Design review of a minibinder against a PemK/MazF family toxin

The starting design is a 66-residue minibinder that lays a long strand against its target, a type II toxin-antitoxin system PemK/MazF family toxin from Schaedlerella arabinosiphila. All structures and outcomes here are computed predictions, not measurements, and real binding may differ.

Target sequence: MTPFYDSKKCINSFKRRPVLITGGPRNNDYTILPVSTITRKENIDPDFDVKVEPEQYPNINLDRISYIRTHKQTIVHQSSLSKEIGDLKTEYEELYLLVLEKLEEFNKRMMDDAF

Starting design: QEEADEAAILAQIASTDPSQFAADDDDEGNMEPVDVNSPALLAELRKYIGKDVGFRIFFAIYRRRS

Modelled complex:
């Protein structure tokens, strides 16, 4: 009973993080890419991490240099989406097209590696 | 009616596997805690169910593993 009596622990039992929606809804799910701060340079993928500097993209409300990780696509339930913080397709077409290019390139590489 | 919908929304969030959001271990800058009892949050969650929101960036909620 102790965890839910601590209001700070209840607040900290759930977190939210930025994601880029790439598809859906389909069967109650969205496909997404994580939008991550990556502070260790060696963890940055030179081919598939797309850098987003907040000063270059002021209408994407991110506090820090972040990376759209085009090689880490996954699925979330549609009820998980809370706060919209940016719209690439309508406001930053060049970034949107770059993300699409990287997604296609990653999928092609996966198919080539499997064969 | 609304309470049942809210319970279903919260059950879905609670079932979310945190590894699906896995970033590298050093991804600390963009996460924030969430009060799932907030009516304003629950209204936000309903707003986007079923919507075509492709190539927008959202905060997505997940349950922290304990």
């Amino acid at each position: 009973m102790t965890p839910f009596y601590d209001s700070k622990k209840c607040i900290n039992s759930f977190k939210r993080r930025p994601v880029l929606i790439t598809g859906g809804p389909r069967n109650n799910d969205y496909t997404i890419l994580p939008v991550s701060t990556i502070t260790r340079k060696e963890n940055i993928d030179p081919d598939f991490d797309v850098k987003v500097e907040p000063e270059q993209y002021p209408n994407i409300n991110l506090d820090r240099i972040s990376y759209i990780r085009t090689h880490k696509q996954t699925i979330v339930h549609q009820s998980s989406l809370s706060k919209e913080i940016g719209d690439l397709k309508t406001e930053y077409e060049e970034l949107y097209l770059l993300v699409l290019e990287k997604l296609e390139e990653f999928n092609k590489r996966m198919m080539d590696d499997a064969f | 009616q609304e309470e049942a919908d809210e319970a279903a929304i919260l059950a879905q969030i609670a079932s979310t596997d945190p590894s699906q959001f896995a970033a590298d271990d050093d991804d600390e800058g963009n996460m924030e805690p969430v009060d799932v009892n907030s009516p304003a949050l629950l209204a936000e969650l309903r707003k986007y169910i079923g919507k075509d929101v492709g190539f927008r960036i959202f905060f997505a909620i997940y349950r922290r593993r304990s």

The binder's second strand, Phe55 to Arg64, pairs through its backbone with target stretches Ser13 to Ile21 and Ser80 to Leu88. Its first strand meets target Arg16, its first helix touches target Phe14 and His77, and its Asp24 forms salt bridges with target Arg69 and Lys72. Each mutant is made from and compared with the parent, the best design so far.

Asp5→Glu/Phe21→Tyr leaves predicted binding about the same. Position 5, in the first helix, has no stable target contact with either side chain. Tyr21, in a loop, newly reaches target Arg17 and Pro34, while binder Phe55 loses target Val99. The starting design remains the parent.

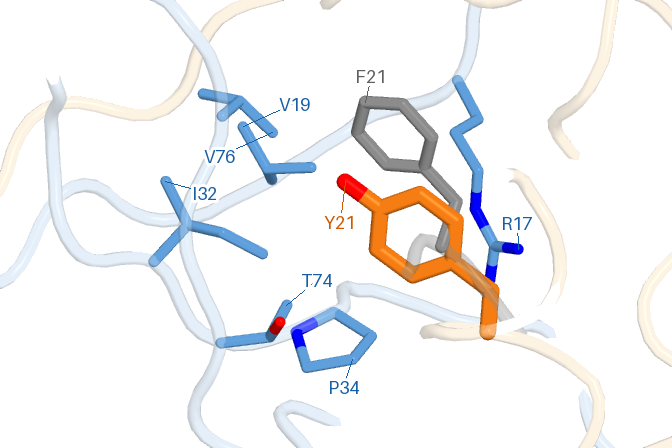
Phe21→Tyr near target Arg17, Pro34 and Val76, with the old side chain gray, the new one orange and target residues blue. Here and below, any dashes link polar atoms that lie close in one sampled model; only those that persist from model to model count as bonds in the text.

Pro33→Ile/Asp35→Thr is less likely to bind, by the model. In the parent, first-strand Pro33 rests on target Ile11, which Asp35 only grazes. The mutant cannot be placed reliably, perhaps because proline's rigidity helps shape this segment, though either edit could be responsible.

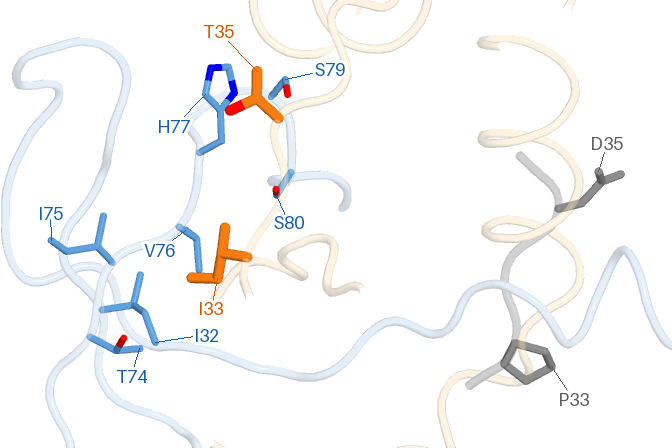
Pro33→Ile/Asp35→Thr laid onto the parent's pose, near target Val76, His77 and Ser79.

With Asp27→Ser/Phe58→Glu, the design is predicted to bind far more weakly. Asp27, in the second helix, hydrogen-bonds to target Thr37, and Phe58 lies against target Ile21, Leu81, Lys83 and Glu84. No dependable pose emerges for the mutant. A carboxylate probably suits that partly hydrophobic site poorly, but the edit at 27 may contribute.

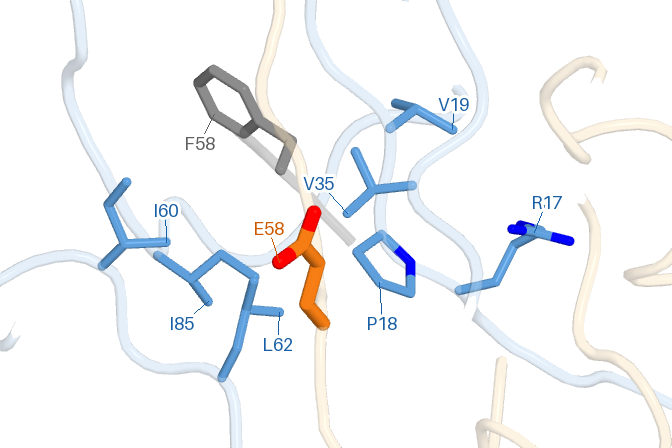
Phe58→Glu laid onto the parent's pose, with target Arg17, Val19 and Ile85.

Glu44→Asn/Ile57→Glu is also much less likely to bind, by the model. The parent's Glu44, in the third helix, forms a salt bridge with target Arg16, while Ile57 sits among target Leu20, Ile60, Ile85 and Leu88. The mutant's placement is uncertain. Burying a charge in that aliphatic cluster is a plausible cause, as is removing the salt bridge.

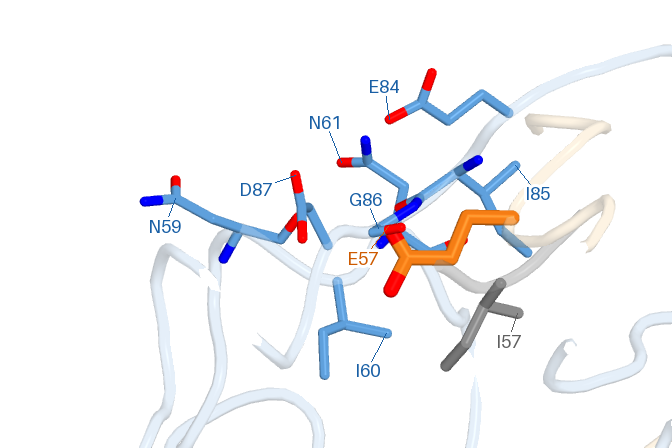
Ile57→Glu laid onto the parent's pose, near target Ile60, Ile85 and Gly86.

Glu32→Pro/Ile49→Ala is predicted to bind more weakly. Glu32 holds target Arg16 through both a salt bridge and backbone pairing, and loop residue Ile49 covers target Gln78 and Ser79. Proline lacks a charge and an amide hydrogen, and alanine offers less surface, so either edit might explain why the mutant finds no settled position.

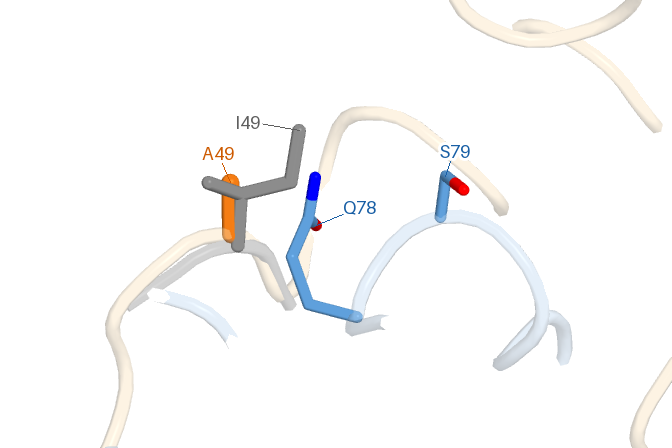
Ile49→Ala beside target Gln78 and Ser79.

The model makes Phe58→Leu/Ala60→Asp far less likely to bind. Both positions lie in the long strand, where Ala60 pairs with target Arg17 and touches target Val19. With no trustworthy pose, the inference is that a smaller side chain at 58, a charge beside the valine, or both disturb the strand's fit.

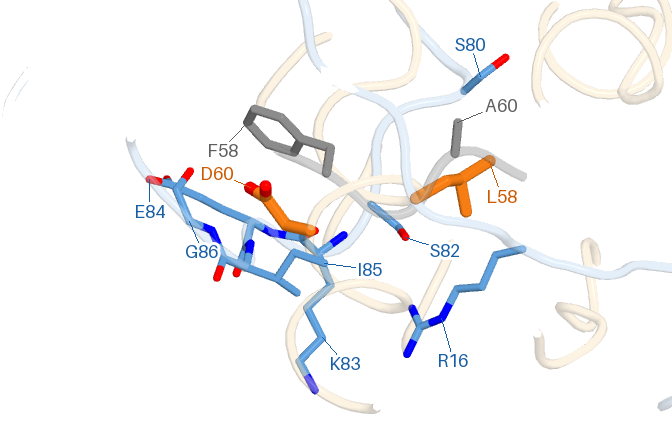
Phe58→Leu/Ala60→Asp laid onto the parent's pose, with target Arg16, Ser82 and Ile85.

For Asp52→Ile/Phe58→Ile, the prediction is weaker binding. Loop residue Asp52 only brushes target Gly24, whereas Phe58 is well surrounded. Branched isoleucine may fill the ring's space badly, but the mutant's pose is unresolved and the edits cannot be separated.

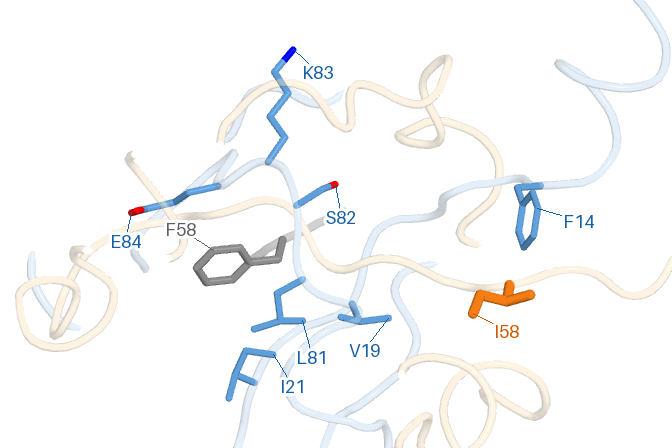
Phe58→Ile laid onto the parent's pose, near target Ile21, Leu81 and Lys83.

Ser19→Ala makes no appreciable difference to predicted binding. This loop position has no lasting target contact before or after, and the edit is not kept.

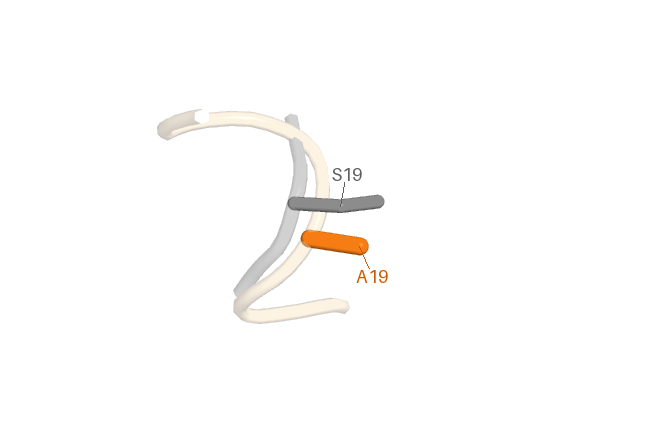
Ser19→Ala, with no target residue close enough to draw.

Phe21→Tyr alone is about as likely to bind as the parent, by the model. The tyrosine touches target Val76, where phenylalanine has no regular partner, and binder Phe55 again loses target Val99. The parent is unchanged.

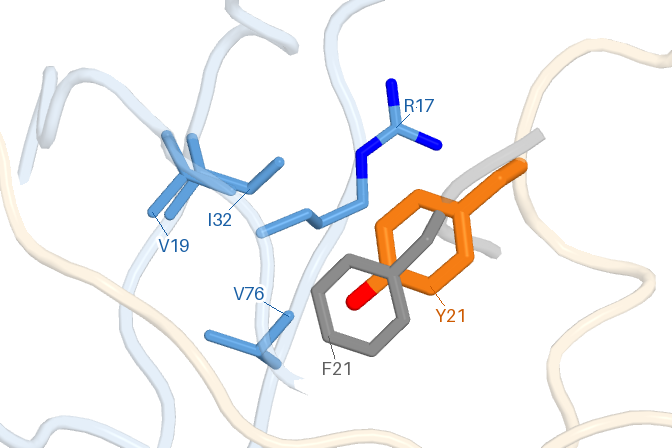
Phe21→Tyr near target Arg17, Val19, Ile32 and Val76.

Phe21→Gln/Ile61→Gln is predicted to bind more weakly. In the parent's long strand, Ile61 contacts target Phe14 and Ser82 and pairs with target Ser80. The mutant has no reliable placement. Polar glutamine may be a poorer neighbour for the target's aromatic ring, although an effect from position 21 cannot be excluded.

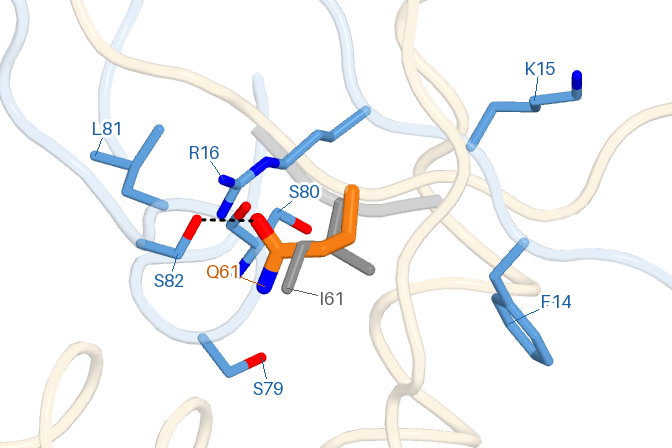
Ile61→Gln beside target Phe14, Ser80 and Ser82.

By the model, Phe55→Arg/Arg63→His is less likely to bind. Phe55 nestles among target Leu20, Thr22, Tyr96, Val99 and Leu100, while Arg63, toward the strand's other end, leans on target Phe14. A charge in the largely nonpolar pocket is the likelier problem, but the mutant's pose is too uncertain to show it.

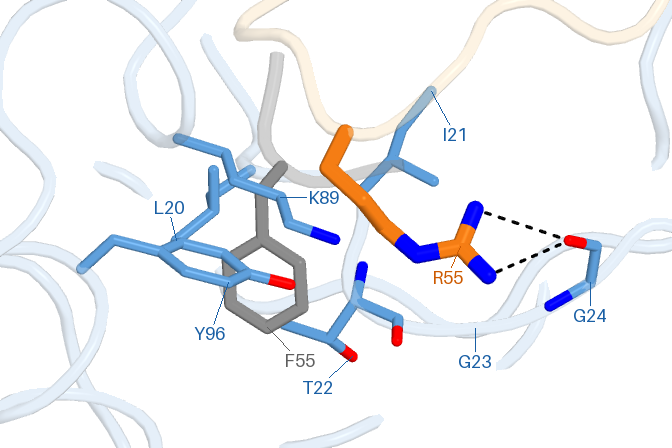
Phe55→Arg near target Leu20, Thr22 and Tyr96.

Gln12→Leu/Phe59→Thr is predicted to bind more tightly and becomes the parent. The pose shifts: Gln12 in the first helix hydrogen-bonds to target His77, whereas Leu12 lies against target Phe14, Lys15 and Arg16, its backbone bonding to the last. Binder Asp5 and Ile9 also reach target Phe14. Thr59 gives up the ring's packing against target Arg17, Pro18 and Lys83, but keeps the strand pairing and adds hydroxyl hydrogen bonds to target Ser82 and the Lys83 backbone. Together these gains appear to outweigh losses such as the salt bridge from binder Asp24 to target Lys72, though neither edit can take sole credit.

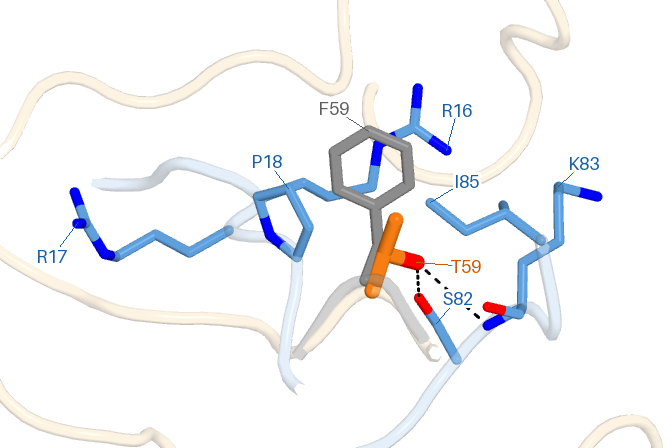
Phe59→Thr among target Arg16, Ser82, Lys83 and Ile85.

Leu12→Ala makes this new parent less likely to bind, by the model. Alanine keeps none of leucine's contacts with target Phe14, Lys15 and Arg16, and the binder's following loop loses contacts with target Arg17, Asn61 and Arg64. Leucine's bulk seems to anchor both helix and loop, and it stays.

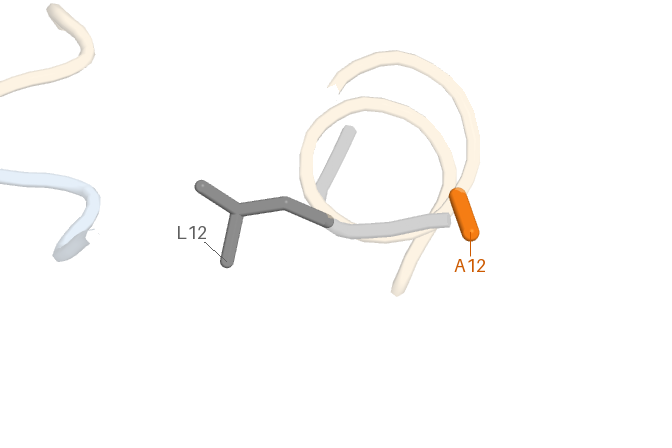
Leu12→Ala, with the parent laid onto the mutant's pose and no target residue close enough to draw.

Phe58→Met is predicted to bind much more weakly. The ring that meets target Ile21, Leu81, Lys83 and Glu84 is gone, and the binder no longer docks convincingly. This single edit isolates position 58. Since methionine is also hydrophobic, the site probably needs phenylalanine's flat, rigid shape, a reading consistent with the glutamate, leucine and isoleucine mutants.

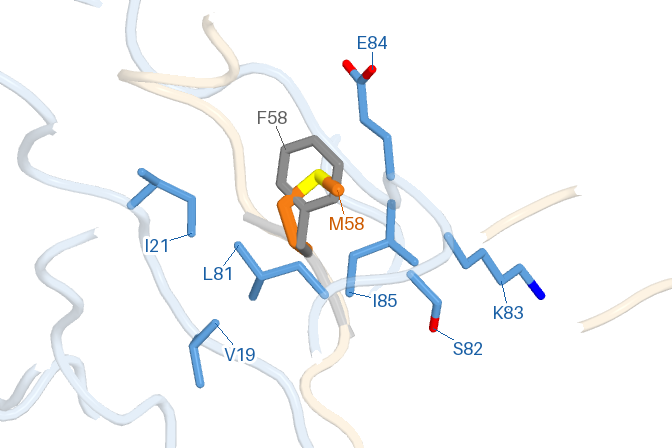
Phe58→Met among target Ile21, Leu81, Lys83 and Glu84.

Asp35→Gln/Tyr48→Phe is more likely to bind, by the model, and both edits are carried forward. Loop position 35 trades a hydrogen bond to target Ser79 for packing against target His77. In the third helix, the ring at 48 moves from target Glu84 to target Tyr30 and Leu81. That less polar setting may suit a ring without a hydroxyl, but each edit's share is unknown.

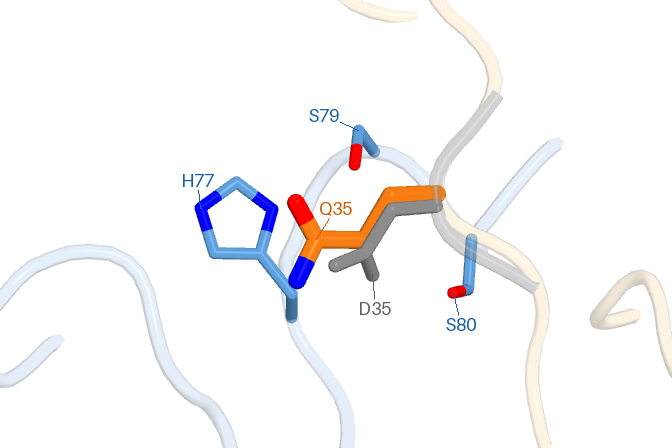
Asp35→Gln near target His77, Ser79 and Ser80.

On this parent, Phe21→Tyr is predicted to bind more tightly and is kept. Phe21 now lies against target Arg16, Asn61 and Ile85. Tyr21 rests on target Arg16, Pro18 and Ile85 and hydrogen-bonds to both the side chain and backbone of target Asn61. Binder Pro18 gains target Leu62 and Asp63, although binder Asp17 approaches the like charge of that aspartate. The same edit is neutral in the starting design, probably because only the shifted pose offers the hydroxyl a partner.

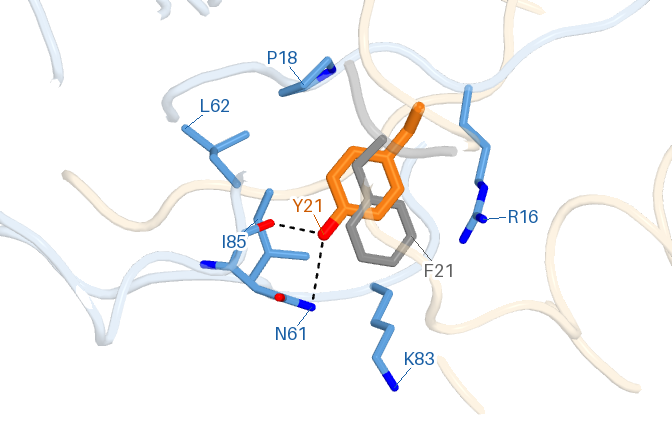
Phe21→Tyr among target Arg16, Pro18, Asn61 and Ile85.

Weaker binding is predicted for Asp27→Asn/Glu44→Arg. The parent's Asp27 now forms a salt bridge with target Lys15, and asparagine holds no contact in its place. Arg44 improves on glutamate's glancing touch, lying against target Ser82 and bonding to the backbone of target Ser79 and Leu81. However, binder Asp24 and Asp25 lose hydrogen bonds to target Thr37 and Asn43, respectively. Loosening this acidic segment may cost more than arginine adds, and neither edit is kept.

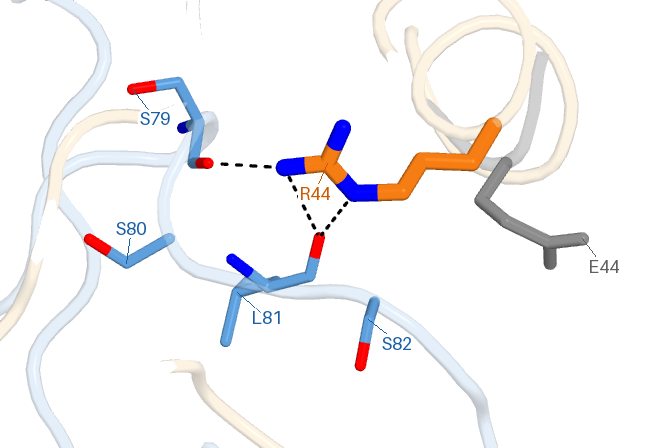
Glu44→Arg beside target Ser79, Leu81 and Ser82.

Asp5→Glu is more likely to bind, by the model, and is adopted. Both side chains touch target Phe14, so the local contacts do not explain the gain. Elsewhere, binder Ile13 reaches target Ser82 and binder Glu44 forms a salt bridge with target Lys83. Against that, binder Lys47 nears the same lysine, and binder Val36 loses backbone pairing with target Ser79. Any benefit may be indirect and depend on the pose, since this edit paired with Phe21→Tyr is neutral in the starting design.

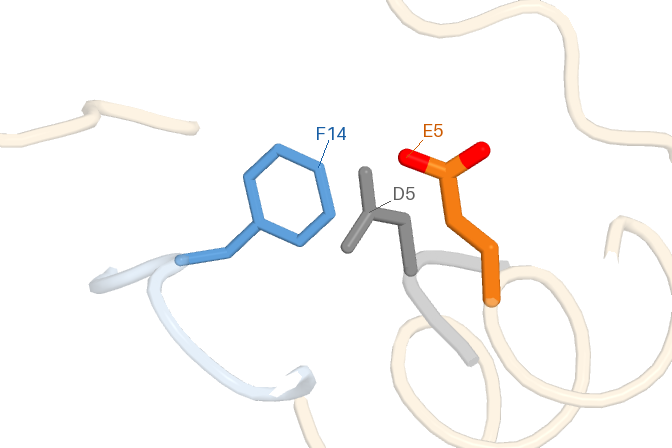
Asp5→Glu beside target Phe14.

The best design carries Asp5→Glu/Gln12→Leu/Phe21→Tyr/Asp35→Gln/Tyr48→Phe/Phe59→Thr. By the model, it is far more likely to bind than the starting design, and its interface is predicted with confidence.

Final design: QEEAEEAAILALIASTDPSQYAADDDDEGNMEPVQVNSPALLAELRKFIGKDVGFRIFTAIYRRRS

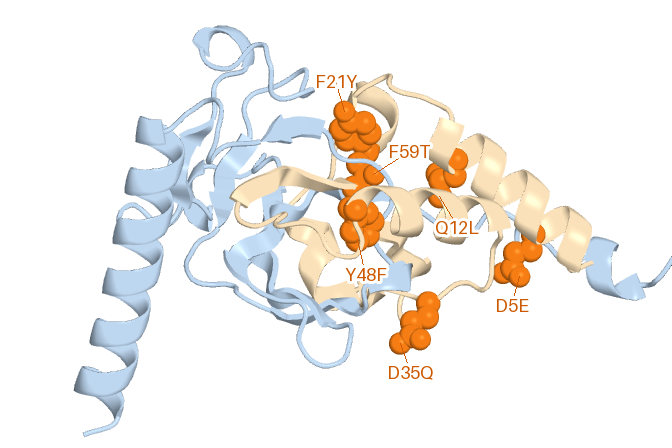
The whole final complex, with the target pale blue, the binder pale orange and side chains that differ from the start as orange spheres.

The predictions favor a binder built around a backbone-paired strand, with Phe58 against target Ile21 and Leu81 as the clearest side-chain requirement. On the evidence of paired edits, they also favor hydrophobic Phe55, Ile57 and Ile61, small Ala60, a hydrogen-bonding threonine at 59, and Phe48 together with Gln35. Beyond the strand, they favor leucine's bulk at 12 against target Phe14 to Arg16 and, in the shifted pose, glutamate at 5 and a tyrosine at 21 that reaches target Asn61. The binder's acidic segment from Asp24 to Glu28 appears worth keeping for target Thr37, Asn43, Arg69 and Lys72. The predictions argue against replacing the ring at 58 even with the other hydrophobic residues tried, shrinking Leu12, and, less certainly, putting charges at 55, 57 or 60 or disturbing Glu32 and Pro33.